# Nanobody substitutions against a bacterial tyrosine specific protein phosphatases domain-containing protein

The target was a tyrosine specific protein phosphatases domain-containing protein from bacteria.

Target sequence: MRQPKWVKKGLLARSNRPGYPDRDVSLETVDEWIDRVKEMGIKSIICLLTDEQLEYYAGVPGGLIERYRQRGLTVKHIPITDPAHDPQGWRELEESLDLIYRAFECLPKPVLVHCSAGIDRTGEAIRYIMERSGVKPPRNTKGR

Starting nanobody (VHH), numbered sequentially rather than by an antibody scheme: EVQLVESGGGLVQAGGSLRLSCVASGITIRNSFMAWYRQPPGNERDWVATIDDTSTFYADSVKGRFTVSRDNAKNTLYLQMNSLEPEDTATYYCWDLDNSIWGQGTLVTVSS

Structure prediction before any mutation:
Amino acid sequence: MRQPKWVKKGLLARSNRPGYPDRDVSLETVDEWIDRVKEMGIKSIICLLTDEQLEYYAGVPGGLIERYRQRGLTVKHIPITDPAHDPQGWRELEESLDLIYRAFECLPKPVLVHCSAGIDRTGEAIRYIMERSGVKPPRNTKGR
Amino acid sequence: EVQLVESGGGLVQAGGSLRLSCVASGITIRNSFMAWYRQPPGNERDWVATIDDTSTFYADSVKGRFTVSRDNAKNTLYLQMNSLEPEDTATYYCWDLDNSIWGQGTLVTVSS
Repeated sequence: MRQPKWVKKGLLARSNRPGYPDRDVSLETVDEWIDRVKEMGIKSIICLLTDEQLEYYAGVPGGLIERYRQRGLTVKHIPITDPAHDPQGWRELEESLDLIYRAFECLPKPVLVHCSAGIDRTGEAIRYIMERSGVKPPRNTKGR
Repeated sequence: EVQLVESGGGLVQAGGSLRLSCVASGITIRNSFMAWYRQPPGNERDWVATIDDTSTFYADSVKGRFTVSRDNAKNTLYLQMNSLEPEDTATYYCWDLDNSIWGQGTLVTVSS
């Protein structure tokens, strides 16, 4: 289960994308997900989806990123190739970790990070943020 | 072509004030997500303040003393720094989050 959850309460959260694993996601599904993250008090999203993966939200007027903004969330989109689809994604992720951390630093807290499944890209981003901010990494990371 | 250039740094006595400027060229900063960072001697860059479209956010260490603002007509970001202390000594950088561009920095030295 990769639904929105705290990594560090009040500061950093993680999730899979709205409507995962569906590839034709409705506005109602996106809005329900947004309601959940806003109920948590999340102010900002770091979205790691590729432009291709954003096409799963063609049924959302204006697209996913614009819908986040319309709903009052601050969002930084940092597209990273999905390592599950292309191993080059691991190199892109490593090269992007400092940018992801800087986005976390300057975005309104709490910040939620998500990719598609909420595992590979999100897991490494969370680990890096925790290391750089001086918070101890989770000891049990089998789900990443 | 795209540049951010900070200015306004210098030597100031503790308790004093400075206003830093960051002039953008090659891009417009209207509605851009902009931030100030600072790098104390021998340390990493630390976040100081953020301005987005309508809101400002501050690190706890500067809240109440520093104010970020922008003048869209001059394409310029400002940091007003009041009640300066020696711990505020650093090179100050502006950063455009949306374009991932840093300025070159301006040095602020606060003497006791």

All structures and binding effects described here were computed, and experiments might show something different.

## p.Thr50Asn

The CDR2 substitution p.Thr50Asn, compared with the starting design, was predicted to reduce affinity. Binder Thr50 had hydrogen-bonded to the backbone of target Cys106, whereas the candidate could not be placed reliably on the target. Asparagine can also form hydrogen bonds, but its longer side chain may have had the wrong geometry. The starting design remained the current lead.

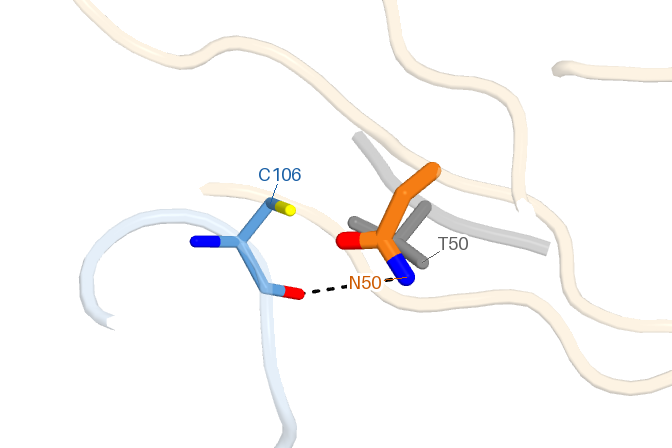
Close-up of p.Thr50Asn beside target Cys106, with the old side chain in gray, the new one in orange and the target in blue. Here and below, any dashes link polar atoms that lie close in one sampled model; some don't hold up in repeat predictions, and the text doesn't count them.

## p.Phe33Ile

Introducing p.Phe33Ile into CDR1 increased predicted affinity. Binder Phe33 had rested against target Thr74, Leu107 and Pro108. Isoleucine retained only the packing with Thr74, while binder Thr50 gained packing against target Cys106. A smaller hydrophobic residue may have let the neighboring surface settle closer. This candidate became the current lead.

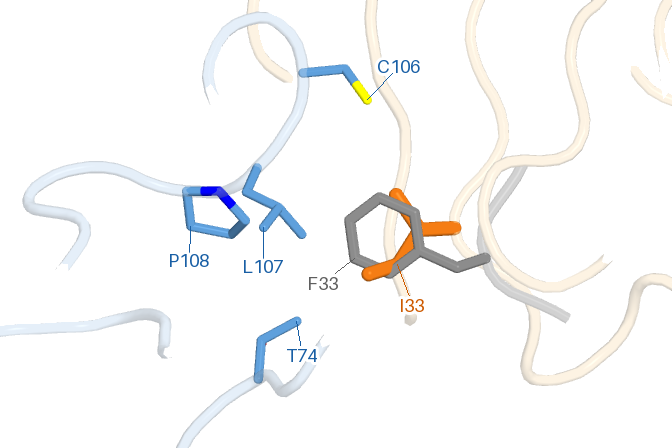
Close-up of p.Phe33Ile with target Thr74, Cys106, Leu107 and Pro108.

## p.Ser100Gly

Variant p.Ser100Gly was modelled as a binder roughly equivalent to the current lead. Ser100, in CDR3, had only grazed target Leu99, and glycine made no persistent contact, suggesting that the serine side chain contributed little. The substitution was not carried forward.

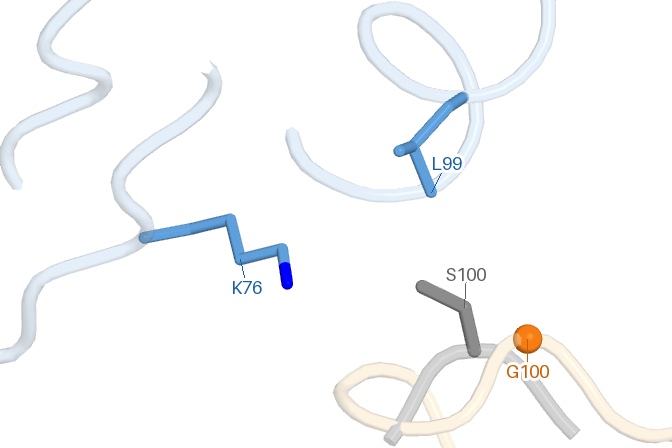
Close-up of p.Ser100Gly with target Lys76 and Leu99.

## p.Ile33Phe, p.Ser55Ala, p.Phe57Glu and p.Leu97Ala

With p.Ile33Phe, p.Ser55Ala, p.Phe57Glu and p.Leu97Ala in place, the binder was predicted to underperform the current lead by a wide margin. Binder Ile33 had contacted target Thr74; in CDR2, Phe57 had covered target Pro108 and Ser55 had no regular partner. Leu97 in CDR3 had lain against target Lys76, Ala103, Cys106 and Leu107.

The candidate yielded no dependable complex and was discarded. Loss of hydrophobic surface at positions 57 and 97 was a plausible cause, although the individual effects could not be separated.

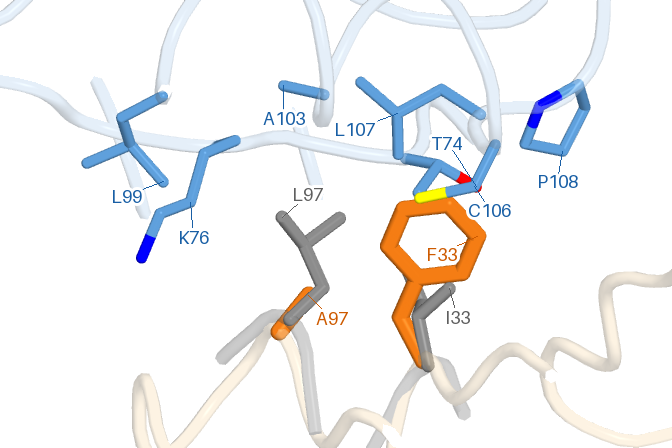
Close-up of p.Ile33Phe and p.Leu97Ala, superimposed on the earlier design's pose, with target residues including Thr74, Lys76, Ala103 and Cys106.

## p.Trp95Tyr

The CDR3 substitution p.Trp95Tyr was predicted to enhance affinity relative to the current lead. In that lead, Trp95 had packed against target Leu99, whereas tyrosine met Arg102 and Cys106, further along the target helix. Binder Tyr37 gained packing with target Cys106 as binder Leu97 lost it. The smaller ring probably fitted this helical face better, and the substitution was retained.

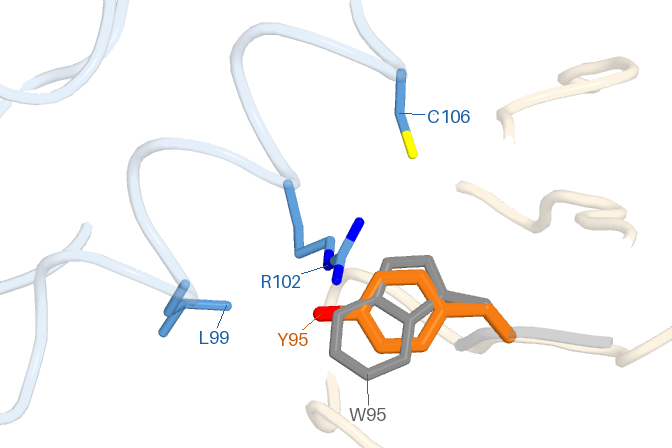
Close-up of p.Trp95Tyr with target Leu99, Arg102 and Cys106, the old binder superimposed on the new pose.

## p.Thr50Ile, p.Asp52Gly, p.Phe57Leu and p.Asp98Glu

Introducing p.Thr50Ile, p.Asp52Gly, p.Phe57Leu and p.Asp98Glu greatly decreased computed affinity, and no binding orientation could be assigned with confidence. Isoleucine lacked the hydroxyl through which binder Thr50 had bonded to target Cys106, and leucine replaced the ring lying on target Pro108. Binder Asp52 had only brushed target Thr74, while Asp98 in CDR3 had held target Lys76 through a salt bridge and a backbone hydrogen bond. Glutamate preserved that charge but changed its reach. Any of these changes could have contributed, and none was kept.

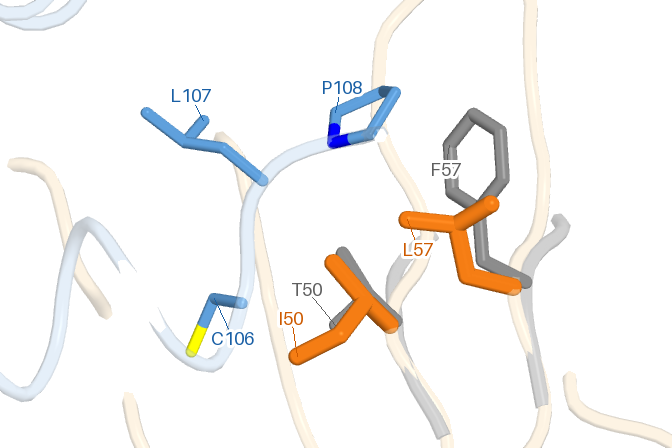
Close-up of p.Phe57Leu and p.Thr50Ile, superimposed on the earlier design's pose, with target Cys106, Leu107 and Pro108.

## p.Asp98Thr

Variant p.Asp98Thr behaved in the predictions as a compromised binder. Threonine kept the backbone hydrogen bond to target Lys76 but, being neutral, could not reproduce the aspartate's salt bridge. Binder Leu97 also lost its packing against that lysine. The charge pair may therefore have both attracted the lysine and positioned it for packing. The current lead kept Asp98.

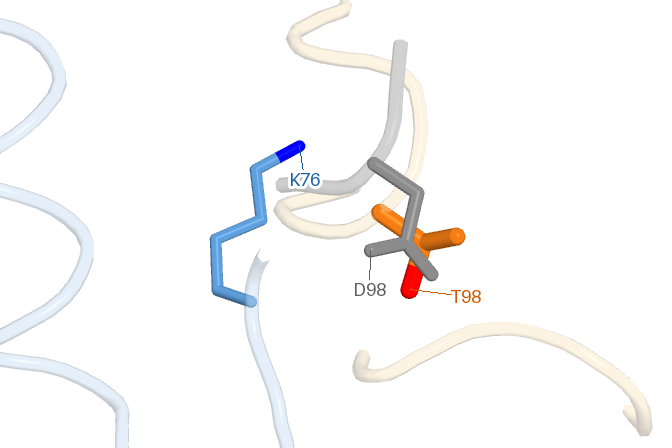
Close-up of p.Asp98Thr with target Lys76.

## p.Ile33Leu, p.Ala35Pro, p.Tyr95Asp and p.Ser100Asn

With p.Ile33Leu, p.Ala35Pro, p.Tyr95Asp and p.Ser100Asn in place, the binder was predicted to outbind the current lead. Its Ile33, Ala35 and Ser100 had made only glancing contacts. In a shifted pose, CDR1 residue Leu33 nestled against target Lys76, Cys106 and Leu107, and nearby Pro35 against target Cys106. Binder Asp95 exchanged the tyrosine's packing for a salt bridge with target Arg102, while binder Asn100 hydrogen-bonded to the same arginine and contacted target Leu99.

Elsewhere, binder Tyr37 moved its hydrogen bond from target Glu105 to the Arg102 backbone. Binder Leu97 gained packing with target Leu99 and Cys106, and binder Thr50 lost its packing with the latter. Closer CDR1 packing and polar partners for the arginine could both explain the gain, but no substitution could be credited alone. All were carried forward.

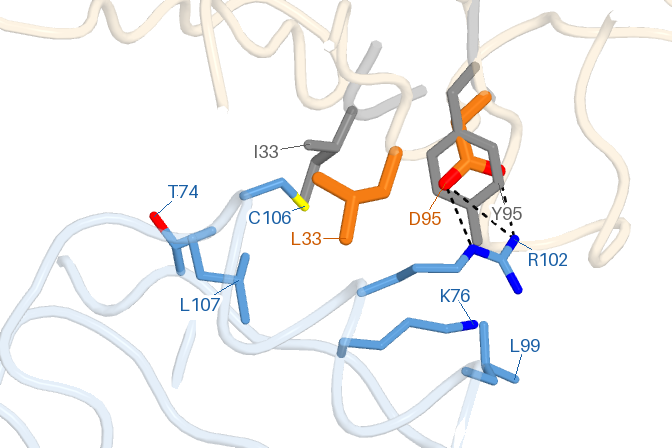
Close-up of p.Ile33Leu and p.Tyr95Asp with target Thr74, Lys76, Leu99, Arg102, Cys106 and Leu107.

## p.Phe57Ala

Compared with the current lead, p.Phe57Ala was predicted to reduce affinity sharply. Binder Phe57 had lain against target Pro108, and the alanine candidate had no reliable placement. Aromatic rings pack favorably against proline, and a methyl group was presumably too small to replace that contact. Phe57 was retained.

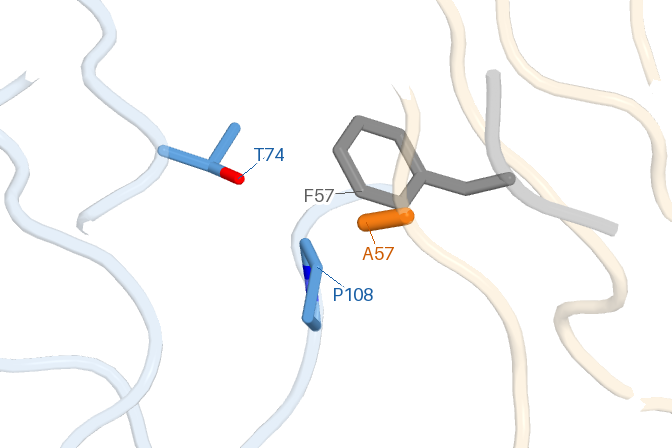
Close-up of p.Phe57Ala with target Thr74 and Pro108.

## p.Thr50Tyr

Introducing p.Thr50Tyr caused a large decrease in predicted affinity. Binder Thr50 had still been bonded to the backbone of target Cys106, but no convincing complex emerged with tyrosine. Its hydroxyl sits at the far end of a bulky ring, so the result suggested, as asparagine had, that this position required a short side chain. The candidate was set aside.

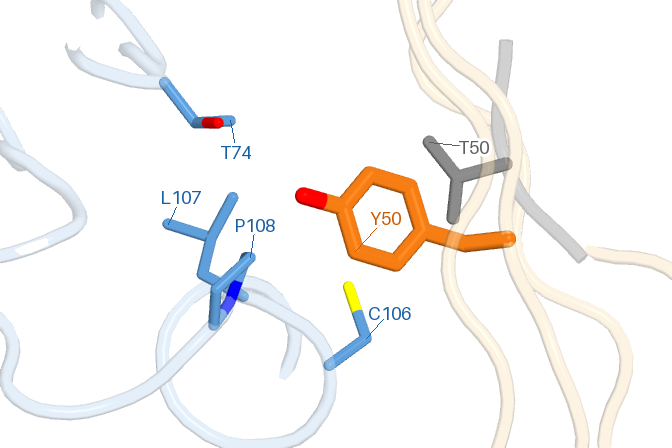
Close-up of p.Thr50Tyr with target Thr74, Cys106, Leu107 and Pro108.

## p.Thr50Ser

Variant p.Thr50Ser was modelled as a weaker binder than the current lead. Serine preserved the hydrogen bond to the target Cys106 backbone, and binder Leu97 gained packing with target Arg102, so the contacts did not explain the decline. Threonine's methyl group may have helped to fill space or orient the hydroxyl. Thr50 stayed in place.

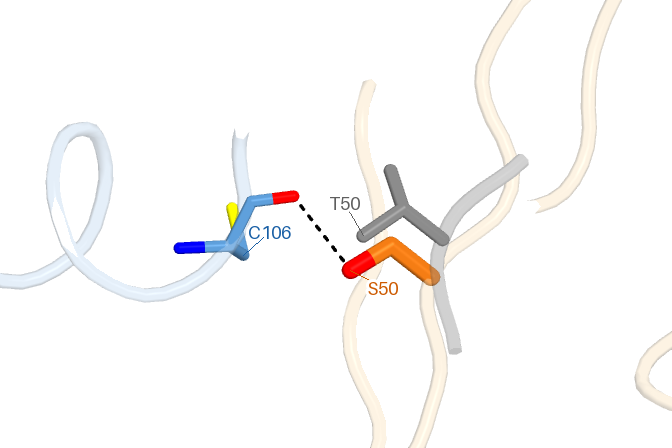
Close-up of p.Thr50Ser with target Cys106.

## p.Asp52Gln

With p.Asp52Gln in CDR2, the binder was predicted to bind more tightly than the current lead. Aspartate had made only marginal contact with target Thr74, whereas glutamine hydrogen-bonded to the backbone of Val75 in the target strand. Binder Leu97 also gained packing with target Arg102. The longer, neutral amide, able to donate as well as accept hydrogen bonds, probably suited the strand backbone better than a short carboxylate. This candidate became the current lead.

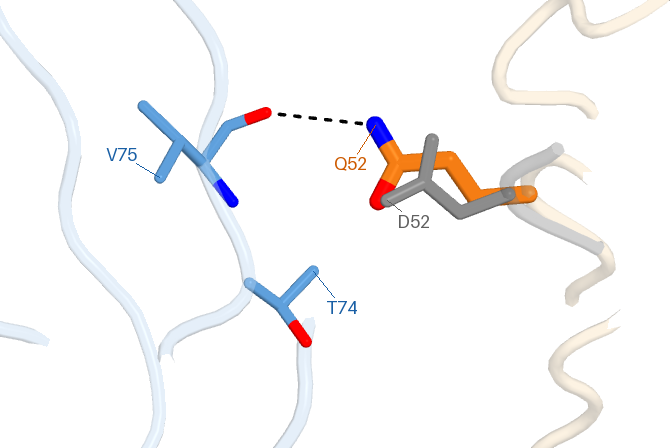
Close-up of p.Asp52Gln with target Thr74 and Val75.

## p.Pro35Asp

The substitution p.Pro35Asp was predicted to bring affinity far below that of the current lead. Binder Pro35 had sat against target Cys106, and the aspartate candidate could not be positioned with confidence. Burying a charge at this largely nonpolar contact would probably be costly, even with target Arg102 nearby. The substitution was rejected.

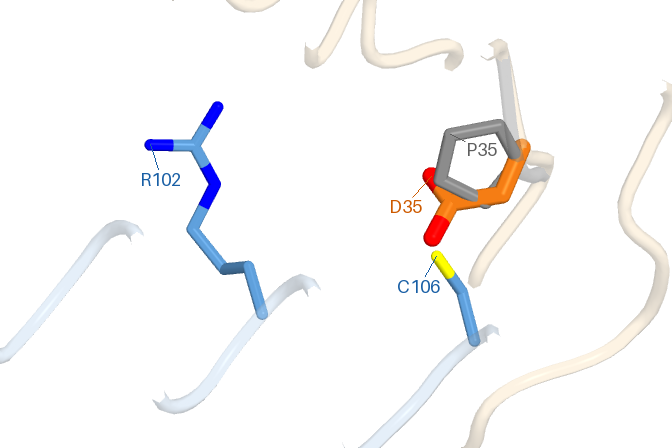
Close-up of p.Pro35Asp, superimposed on the earlier design's pose, with target Arg102 and Cys106.

## p.Leu97Tyr

Introducing p.Leu97Tyr into CDR3 severely decreased computed affinity. Binder Leu97 had fitted among target Leu99, Arg102, Ala103 and Cys106 while its backbone bonded to target Lys76. With tyrosine, the binding mode was uncertain. The larger, more polar side chain was probably difficult to accommodate against the helix, and Leu97 was kept.

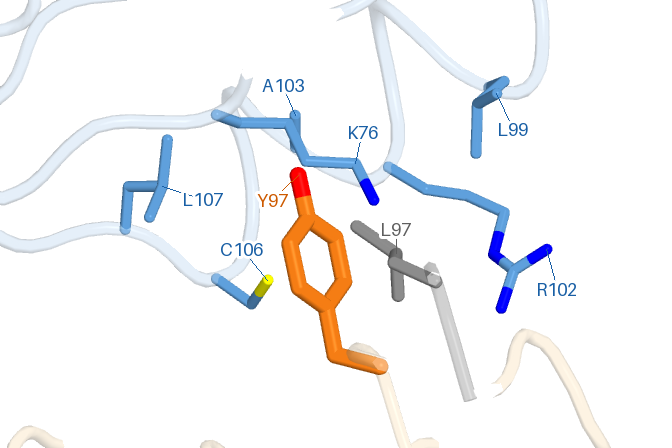
Close-up of p.Leu97Tyr with target Lys76, Leu99, Arg102, Ala103, Cys106 and Leu107.

## p.Leu33Ile, p.Phe57Tyr, p.Asp95Leu and p.Leu97Val

The variant combining p.Leu33Ile, p.Phe57Tyr, p.Asp95Leu and p.Leu97Val was modelled as a heavily compromised binder. It adopted a different pose, in which binder residue 33 left target Lys76, Cys106 and Leu107 for Arg69, and binder residue 57 left target Pro108 for Glu66, Arg69 and Gln70. Binder Leu95 met target Pro108, replacing the salt bridge to Arg102. Binder Val97 kept the backbone bond to target Lys76 and packed against it, but no longer engaged the helix.

The new contacts, including a hydrogen bond from binder Tyr57 to target Glu66, apparently did not make up for those lost. The rearrangement could not be traced to any single substitution, and the candidate was dropped.

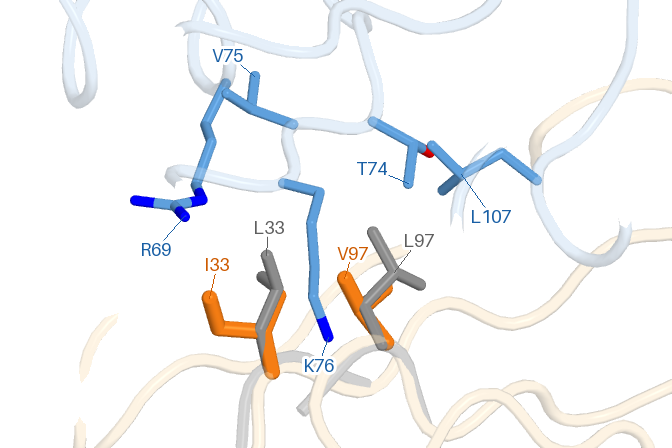
Close-up of p.Leu97Val and p.Leu33Ile with target Arg69, Thr74, Val75, Lys76 and Leu107, the old binder superimposed on the new pose.

## p.Leu33Met, p.Leu97Met, p.Asp98Arg and p.Ile101Val

With p.Leu33Met, p.Leu97Met, p.Asp98Arg and p.Ile101Val in place, the binder was predicted to fall far short of the current lead. The methionines preserved most of the leucines' packing, but target Lys76 lost its contact with binder residue 33, its hydrogen bond with the residue 97 backbone and its salt bridge with residue 98. Binder Arg98 only skimmed target Leu99, and binder Val101 lost isoleucine's faint contact with target Arg102.

Binder Arg45 no longer lay near the similarly charged target Arg132, but disengagement from Lys76 probably outweighed any relief. The separate effects were unresolved, and the current lead was unchanged.

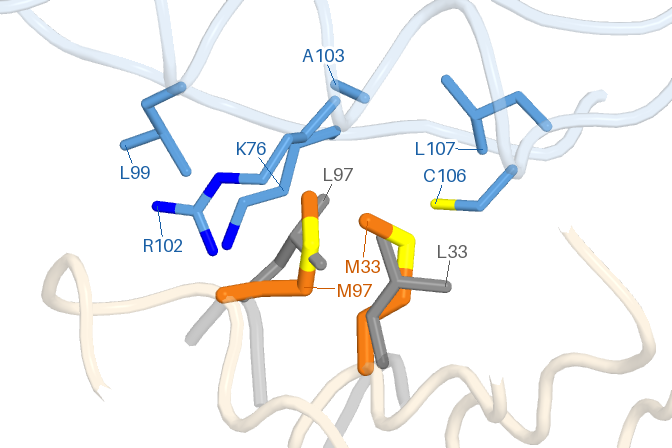
Close-up of p.Leu97Met and p.Leu33Met with target Lys76, Leu99, Arg102, Ala103, Cys106 and Leu107.

## p.Leu33Ser

Compared with the current lead, p.Leu33Ser was predicted to reduce affinity greatly. Leucine had spanned target Lys76, Cys106 and Leu107, whereas serine scarcely reached Lys76. The pose shifted, and binder Leu97 lost its backbone hydrogen bond to that lysine. Hydrophobic bulk at position 33 thus seemed to support the placement of CDR3 as well. The substitution was not adopted.

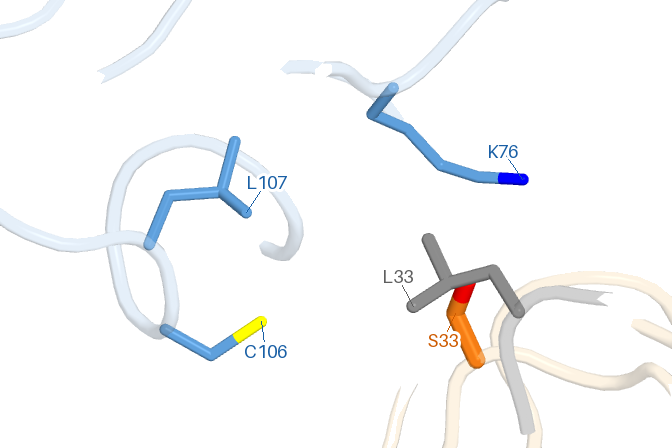
Close-up of p.Leu33Ser with target Lys76, Cys106 and Leu107.

## Final design and target preferences

The best design was the candidate obtained with p.Asp52Gln. Relative to the start, it carried p.Phe33Leu, p.Ala35Pro, p.Asp52Gln, p.Trp95Asp and p.Ser100Asn. It was predicted to bind far better than the starting nanobody, through a confidently modelled interface.

Final sequence: EVQLVESGGGLVQAGGSLRLSCVASGITIRNSLMPWYRQPPGNERDWVATIQDTSTFYADSVKGRFTVSRDNAKNTLYLQMNSLEPEDTATYYCDDLDNNIWGQGTLVTVSS

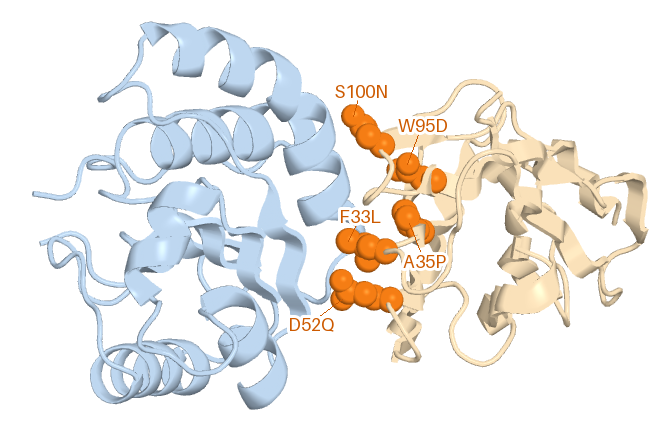
The whole final complex, with the target in pale blue, the binder in pale orange and the side chains that differ from the start as orange spheres.

The predictions favored a closely fitted nonpolar center around target Cys106, with leucines at binder positions 33 and 97 and proline at 35, flanked by binder Phe57 against target Pro108. At binder position 50, threonine was preferred to every alternative tried as a partner for the target Cys106 backbone. Framework residues Tyr37, Arg45, Trp47 and Trp102 also contacted the target helix, but were never varied.

Around this center, the predictions favored matched polar groups on the binder: an acidic Asp98 for target Lys76, the long amide of Gln52 for the target Val75 backbone, and Asp95 and Asn100 for target Arg102. Support for Asp95 and Asn100 was less direct, because they arrived in a combined change and were never tested alone.

The changes to avoid, according to the predictions, were a small polar residue or a return to phenylalanine at binder position 33, a negative charge at 35, a longer or smaller side chain at 50, truncation of the ring at 57, a bulky aromatic at 97 and loss of the negative charge at 98.